Interviewer: A binder for this fimbrial assembly protein from an unclassified Achromobacter faces greasy strands and loops that mix aromatic and charged side chains. How do we cover the grease without stranding polar groups?

The target is: MAVLACLWALPITTPAPALAAITVTGKTSSTIKAYVKPLEFIAVTNELGGWQDNLEMQQLGAWNTPYEVALRLRVTSLPNKFQVRLDAPLVLQNAKNQVFRQPVVTLAPEGGAPKPLLVGQSAEFENPAPSVEGTNSVGMYALKVAALPPEGDFRDVAGTYQGVLSMTFEPVAIKP

The starting 78-residue minibinder is: NNRRNRGEPYGRFHYEVPFRARPPASPRAARRAARGLSRADLEYNLIILEQMLERSDGSEEARELREFIAEIRRELAQ

Co-folded model of the target and the binder:
């Protein structure tokens, strides 16, 4: 009796082993069950789950051919449909304010056709269905950036050009 | 952490990728070539070049783009 009372005097740590595996969002577990709708979720990483911050574009062929770089993205989404847009025009600029021309950005599902990404206008994509309905889906995508080098003599247009590609990913909501 | 690659909880994710290009100062440049590209790579290049041509203003650039597009189309056709 006294020993059992001491156990109850300790913090009431009610283990919730059965619920811990299924909690919505993995959170405050015990209060939200009967009335919670599935949450929307999206996250984008490189293929290893991290971030990429050192991409060097390479020229594809002879002079006047595009420079290009590709990155493999991992998109986690709930629901499995999502949309993507550019936040701003892509500008690749050197210290003399010279710029690459005619930037093009595409995103392609692996094994699928690329879609151009545009400023302020979203393109739709769909991950494979998740193995368990109502859980996060995962898909792999090829992001490609290409642009033409500046016109002019190589000596006049040489140097490092830099830019930042800015994109917004949003799940496409599913209505009840 | 990097605010540029940070997701909001549920519903929106901003992804920013810094990148760069270094056109060479010497005439040595040319990577070998479009001739070694896979069919998939050639198809990607065709899409890109056609979009660049569409935005071109009829200059020498447009002529060079049309020639490169034609070369890729010939390669894709065999």
């Amino acid at each position: 009796m006294a020993v059992l009372a001491c156990l109850w005097a300790l913090p009431i740590t009610t283990p919730a082993p059965a619920l811990a595996a299924i909690t919505v969002t993995g959170k405050t577990s015990s209060t939200i069950k009967a009335y919670v709708k599935p949450l929307e979720f999206i996250a984008v990483t490189n293929e290893l789950g991290g971030w990429q911050d050192n991409l060097e574009m390479q020229q594809l062929g002879a002079w006047n051919t595009p420079y290009e770089v590709a990155l493999r993205l991992r998109v986690t989404s709930l629901p499995n449909k999502f949309q993507v847009r550019l936040d701003a025009p892509l500008v690749l600029q050197n210290a003399k304010n010279q710029v690459f021309r005619q930037p093009v950005v595409t995103l392609a599902p692996e094994g699928g056709a690329p879609k151009p990404l545009l400023v302020g206008q979203s393109a739709e994509f769909e991950n494979p269905a998740p193995s368990v309905e109502g859980t996060n889906s995962v898909g792999m995508y090829a992001l490609k950036v290409a642009a033409l080098p500046p016109e002019g003599d190589f000596r006049d247009v040489a140097g490092t050009y830099q830019g930042v590609l800015s994109m917004t990913f949003e799940p496409v909501a599913i209505k009840p | 952490n990097n605010r540029r690659n940070r997701g909001e909880p549920y519903g929106r994710f901003h992804y920013e990728v810094p990148f760069r290009a270094r056109p060479p100062a010497s005439p040595r440049a040319a990577r070998r070539a479009a001739r070694g590209l896979s069919r998939a790579d050639l198809e990607y290049n065709l899409i890109i070049l056609e979009q660049m041509l569409e935005r071109s203003d009829g200059s020498e650039e447009a002529r060079e783009l049309r020639e490169f597009i034609a070369e890729i189309r010939r390669e894709l056709a065999q």

Designer: We can take it round by round, with substitutions always on the binder. Every structure and outcome here comes from computation, with nothing measured by experiment.

Interviewer: The start has no reliable pose, so its contacts are unknown. Does Tyr15 to Glu, in the second strand, hold the target more firmly?

Designer: No, less firmly, the prediction says. The pose stays uncertain, so contacts cannot explain it.

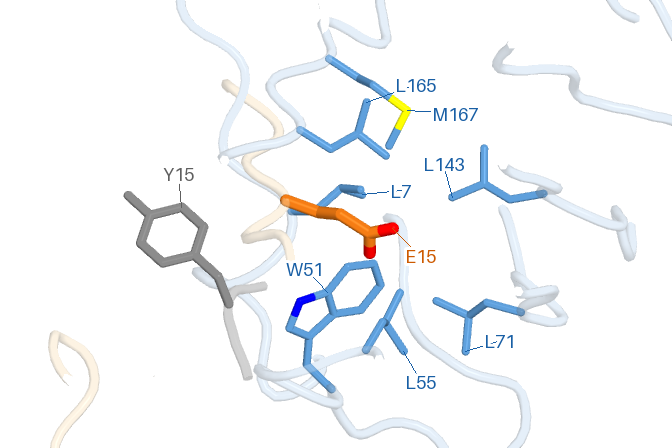
Tyr15 to Glu near target Trp51, Leu165 and Met167, with the old binder overlaid, the old side chain gray, the new orange and target residues blue. Each close-up shows one of several predicted models, with close polar atoms joined by dashes; only those that persist from model to model count as bonds in the text.

Interviewer: Does Met52 to Glu, in the second helix, enhance binding?

Designer: No, predicted binding is about unaltered. The glutamate finds no lasting partner.

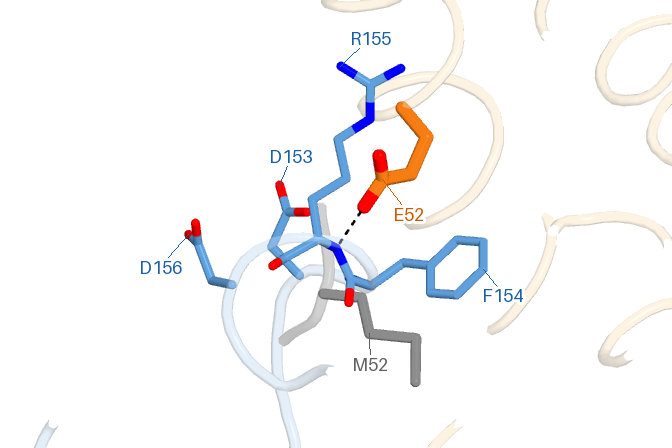
Met52 to Glu, old binder overlaid, near target Asp153, Phe154 and Arg155.

Interviewer: What is the net effect of Asn5 to Ser, Tyr10 to His, Ser56 to His and Glu61 to Arg?

Designer: Essentially none is predicted, and the pose remains unresolved.

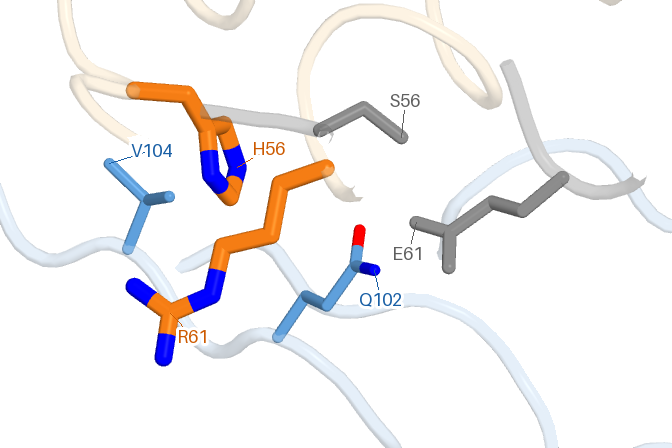
Glu61 to Arg and Ser56 to His, old binder overlaid, with target Gln102 and Val104.

Interviewer: Can I order Pro18 to Asp in the second strand, with Ile48 to Tyr in the second helix, without losing binding?

Designer: Yes, binding is expected to improve, and both carry forward. Asp18 pairs its backbone with target Asn54 and Leu55, despite the like charge of target Asp53 nearby. Tyr48 rests on target Trp63. Proline lacks an amide hydrogen, so removing it plausibly permits strand pairing, though neither substitution is isolated.

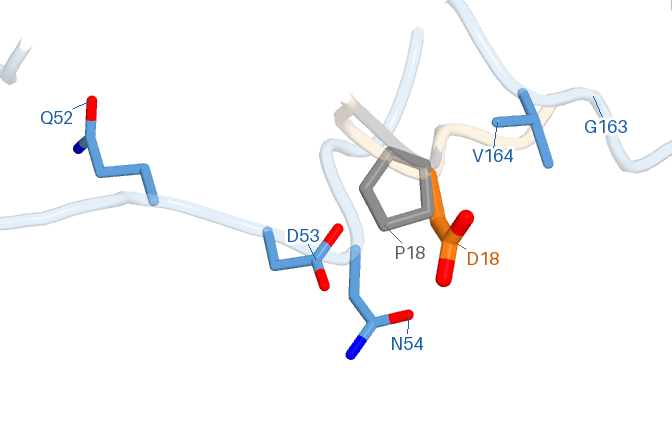
Pro18 to Asp beside target Asp53, Asn54 and Gly163.

Interviewer: Next come Asn1 to Ser, Arg20 to Lys, Pro23 to Arg and Met52 to Gln. Asn1 is free, Arg20 salt-bridges target Glu56, Pro23 touches target Tyr67, Phe100 and Tyr161, and Met52 touches target Phe154. Is this a better binder?

Designer: No, it is predicted comparable to the best design so far. Lys20 loses the bridge and Gln52 leaves Phe154, while Arg23 and Gln52 hydrogen-bond to the target's Trp63 backbone and Asn64, respectively. Gains and losses may cancel.

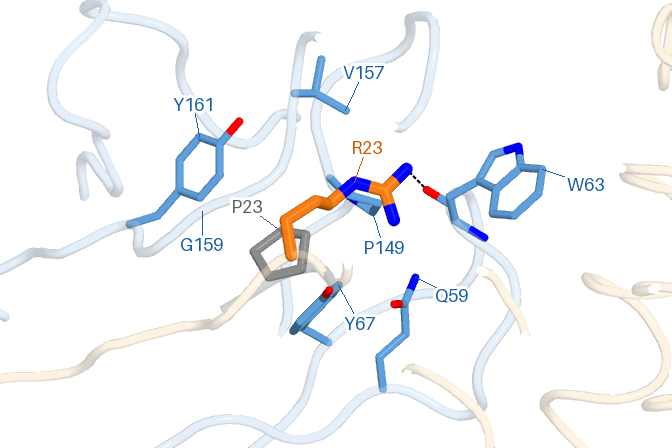
Pro23 to Arg among target Trp63, Tyr67 and Tyr161.

Interviewer: Will Gly7 to Arg, at an unengaged position, with Met52 to Gln, again replacing the Phe154 contact, bind worse?

Designer: No, about equally in the model. Arg7 reaches target Phe41 and Gln52 only grazes target Asp153, apparently an even trade.

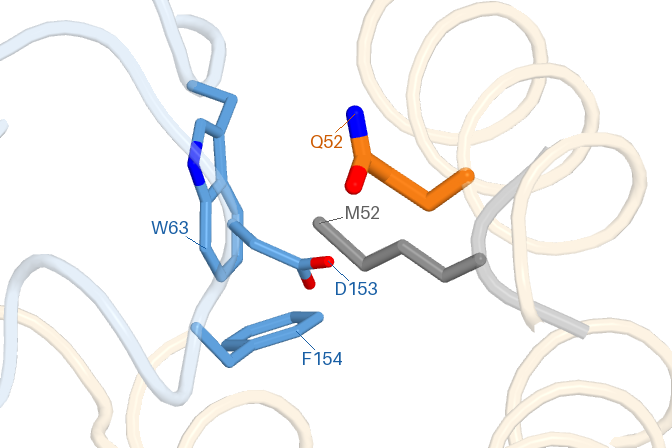
Met52 to Gln near target Trp63, Asp153 and Phe154.

Interviewer: Glu61, in the third helix, salt-bridges target Arg155. Does Glu61 to Leu give a firmer hold?

Designer: No, the computed hold is about as firm. Leucine merely brushes target residues 153 to 155, so the bridge seems dispensable here.

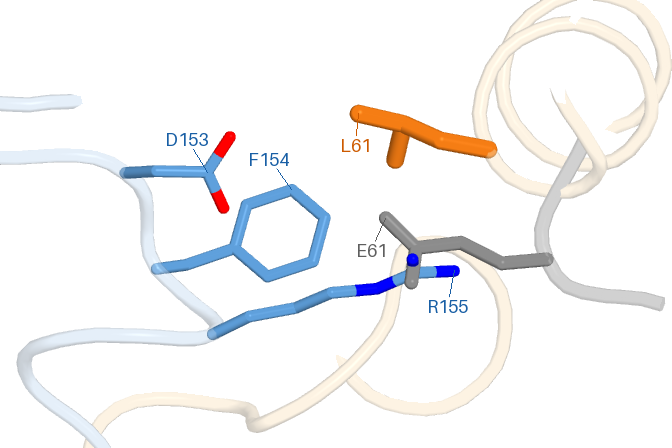
Glu61 to Leu beside target Asp153, Phe154 and Arg155.

Interviewer: Now Phe19 to Leu, Arg20 to Val, Pro23 to Arg and Tyr48 to Trp. Phe19 sits among target Leu55, Leu90, Leu92, Val145 and Leu165, and the others touch Glu56, the aromatic cluster and Trp63 as before. Is binding enhanced?

Designer: Yes, it is predicted to be, and all four are kept. Leu19 retains much of that greasy pocket. Val20, a good strand former, gives up the bridge but keeps backbone pairing. Arg23 hydrogen-bonds to target Asn64 and the Pro150 backbone, and Trp48 covers target Trp63 and Gly152. No single substitution can take the credit.

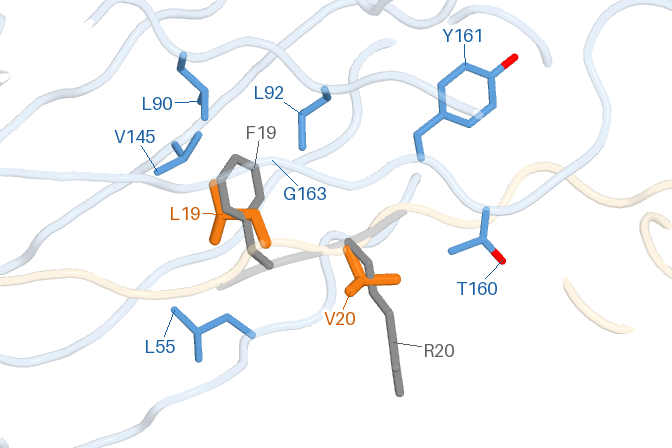
Phe19 to Leu and Arg20 to Val with target Leu55, Leu90, Leu92 and Val145.

Interviewer: Pro27, in the first helix, touches target Phe154, and Glu61 still bridges Arg155. What is the net effect of Pro27 to Lys with Glu61 to Phe?

Designer: A net loss in predicted binding. Lys27 touches target Trp63 and Phe154, Phe61 lands by target Pro149 to Glu151, and the pose shifts. Binder Leu37 and Asp41 leave target Gly61, so the new packing may cost existing contacts.

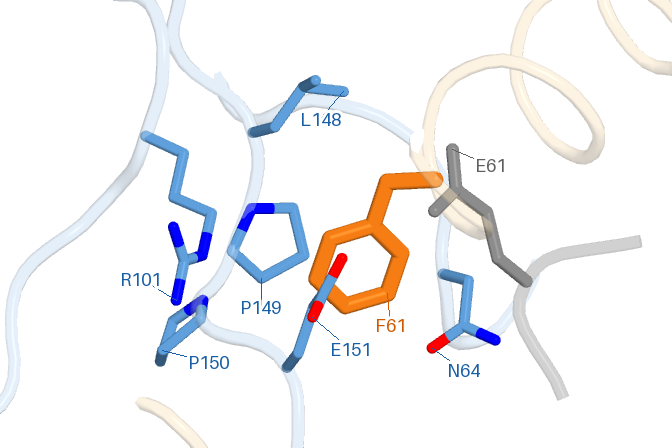
Glu61 to Phe, old binder overlaid, near target Asn64, Pro149, Pro150 and Glu151.

Interviewer: Ala30, also in the first helix, touches target Phe154. Is Ala30 to Leu safe to order?

Designer: Yes, predicted binding improves greatly, making this the best design so far. Leu30 reaches both Trp63 and Phe154 on the target. The longer hydrophobic side chain probably fills space between the rings that alanine leaves open.

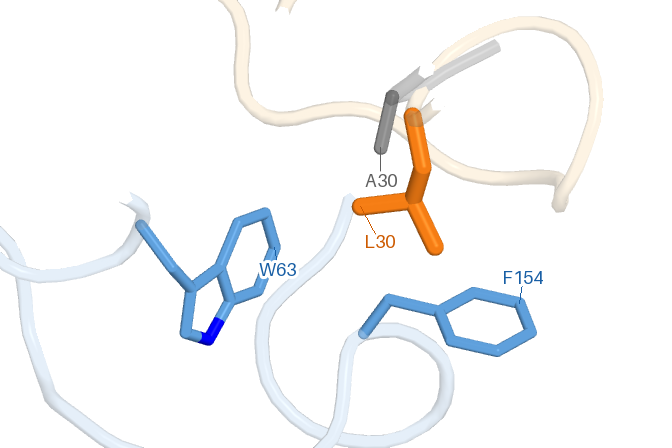
Ala30 to Leu with target Trp63 and Phe154.

Interviewer: Trp48 touches target Trp63, Asn64 and Gly152, while Met52 touches target Trp63, Asp153 and Phe154. Do Trp48 to Tyr and Met52 to Gln make a better binder?

Designer: No, a comparable one by prediction. Tyr48 keeps Trp63 and hydrogen-bonds to the target backbone at Gly152 and Phe154, and Gln52 bonds to target Arg155. Polar contacts may offset the lost packing.

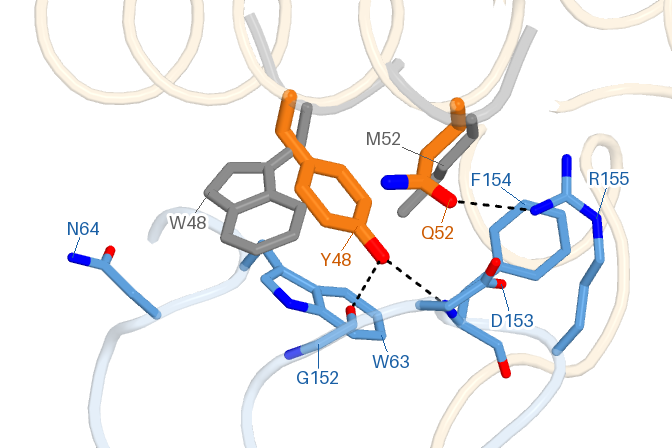
Met52 to Gln and Trp48 to Tyr with target Trp63, Gly152, Phe154 and Arg155.

Interviewer: Consider Arg4 to Ser, Arg12 to His, Asp18 to Leu and Arg22 to His. Arg4 skims target Val164, Arg12 and Arg22 bridge target Glu170 and Glu56, and Asp18 pairs with the target backbone. Will this bind worse?

Designer: No, about equally, as modelled. Both bridges go, but Leu18 preserves the pairing, suggesting that the backbone matters more there than the aspartate.

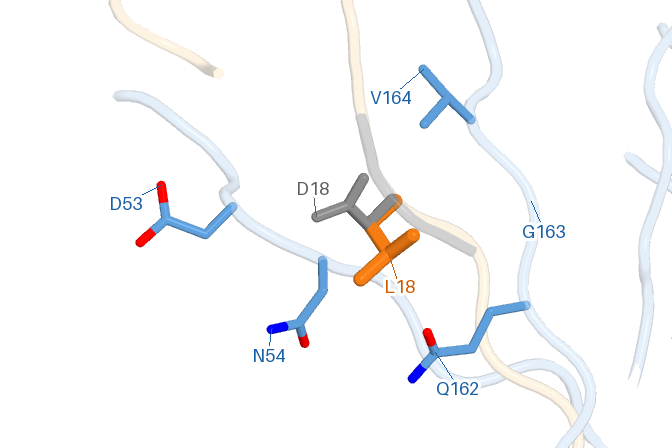
Asp18 to Leu beside target Asp53, Asn54 and Gln162.

Interviewer: Glu16 hydrogen-bonds to target Ser166, and Arg23 to the target backbone at Trp63 and Pro150. Do Glu16 to Met and Arg23 to Gln tighten the hold?

Designer: No, the predicted hold loosens. Met16 only packs against Ser166, and Gln23 trades those backbone bonds for one to target Tyr67. Either loss could be responsible.

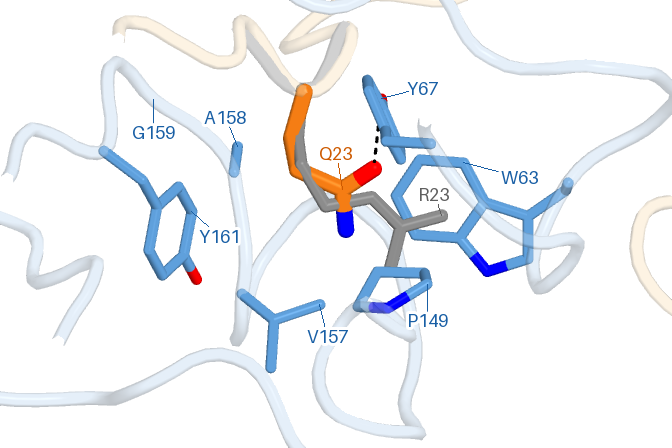
Arg23 to Gln among target Trp63, Tyr67 and Tyr161.

Interviewer: Gly7 still has no partner, and Trp48 still lies on target Trp63. Does Gly7 to Arg with Trp48 to Tyr enhance binding?

Designer: No, computed binding is about unchanged. Arg7 stays unengaged, and Tyr48 again combines packing with backbone hydrogen bonds, so either ring seems to serve.

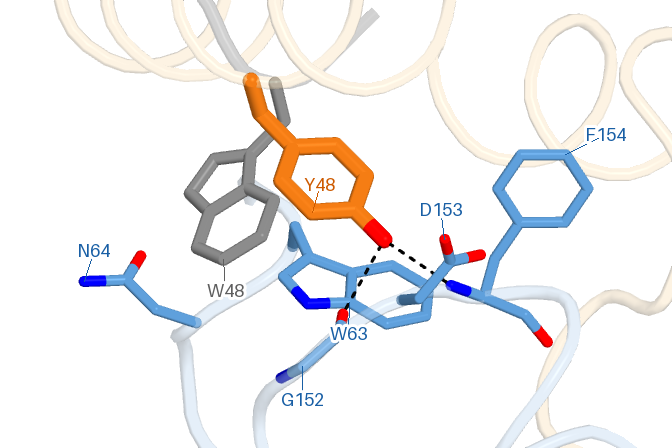
Trp48 to Tyr with target Trp63, Gly152 and Phe154.

Interviewer: Besides its hydrogen bonds, Arg23 packs against target Trp63, Pro149 and Tyr161. What is the net effect of Arg23 to Trp alone?

Designer: A large predicted loss. Tryptophan touches more of the target, including Phe154, but drops the bonds to the Trp63 and Pro150 backbone, and binder Pro27 and Leu30 lose Phe154. The bulky ring probably displaces useful packing.

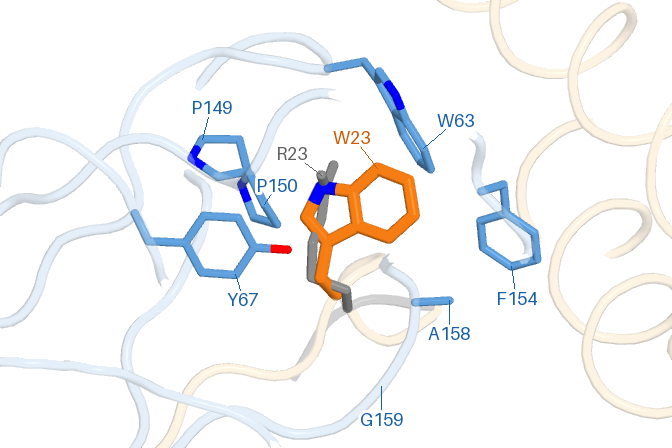
Arg23 to Trp among target Trp63, Tyr67, Pro150 and Phe154.

Interviewer: Which design is best overall?

Designer: The one with Asp18, Leu19, Val20, Arg23, Leu30 and Trp48. It is predicted to bind far better than the start, with a confidently modelled interface.

Its sequence is: NNRRNRGEPYGRFHYEVDLVARRPASPRALRRAARGLSRADLEYNLIWLEQMLERSDGSEEARELREFIAEIRRELAQ

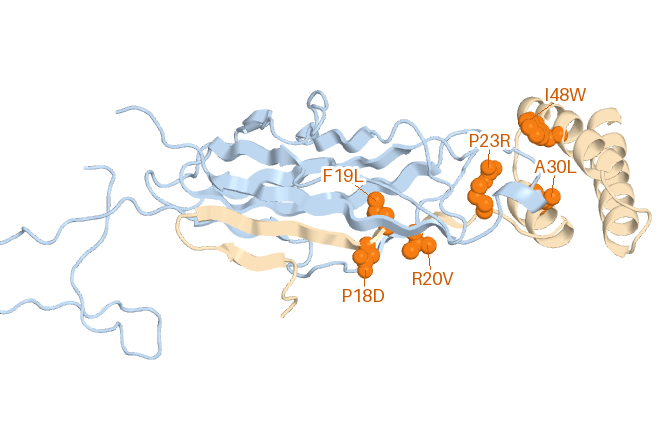
The final complex, target pale blue and binder pale orange, with side chains that differ from the start as orange spheres.

Interviewer: So what does this target want?

Designer: The predictions favor a binder strand, around positions 13 to 22, that pairs with the target's backbone and points hydrophobic side chains inward at 13, 15, 17 and 19. Around target Trp63 and Phe154, they favor leucine at binder position 30, tryptophan or tyrosine at 48, and arginine at 23, where it can both pack and hydrogen-bond. Position 52 appears tolerant, and the salt bridges tested seem expendable. They disfavor glutamate at 15, tryptophan at 23 and, less certainly, proline at 18. The combinations Lys27 with Phe61 and Met16 with Gln23 also look best avoided.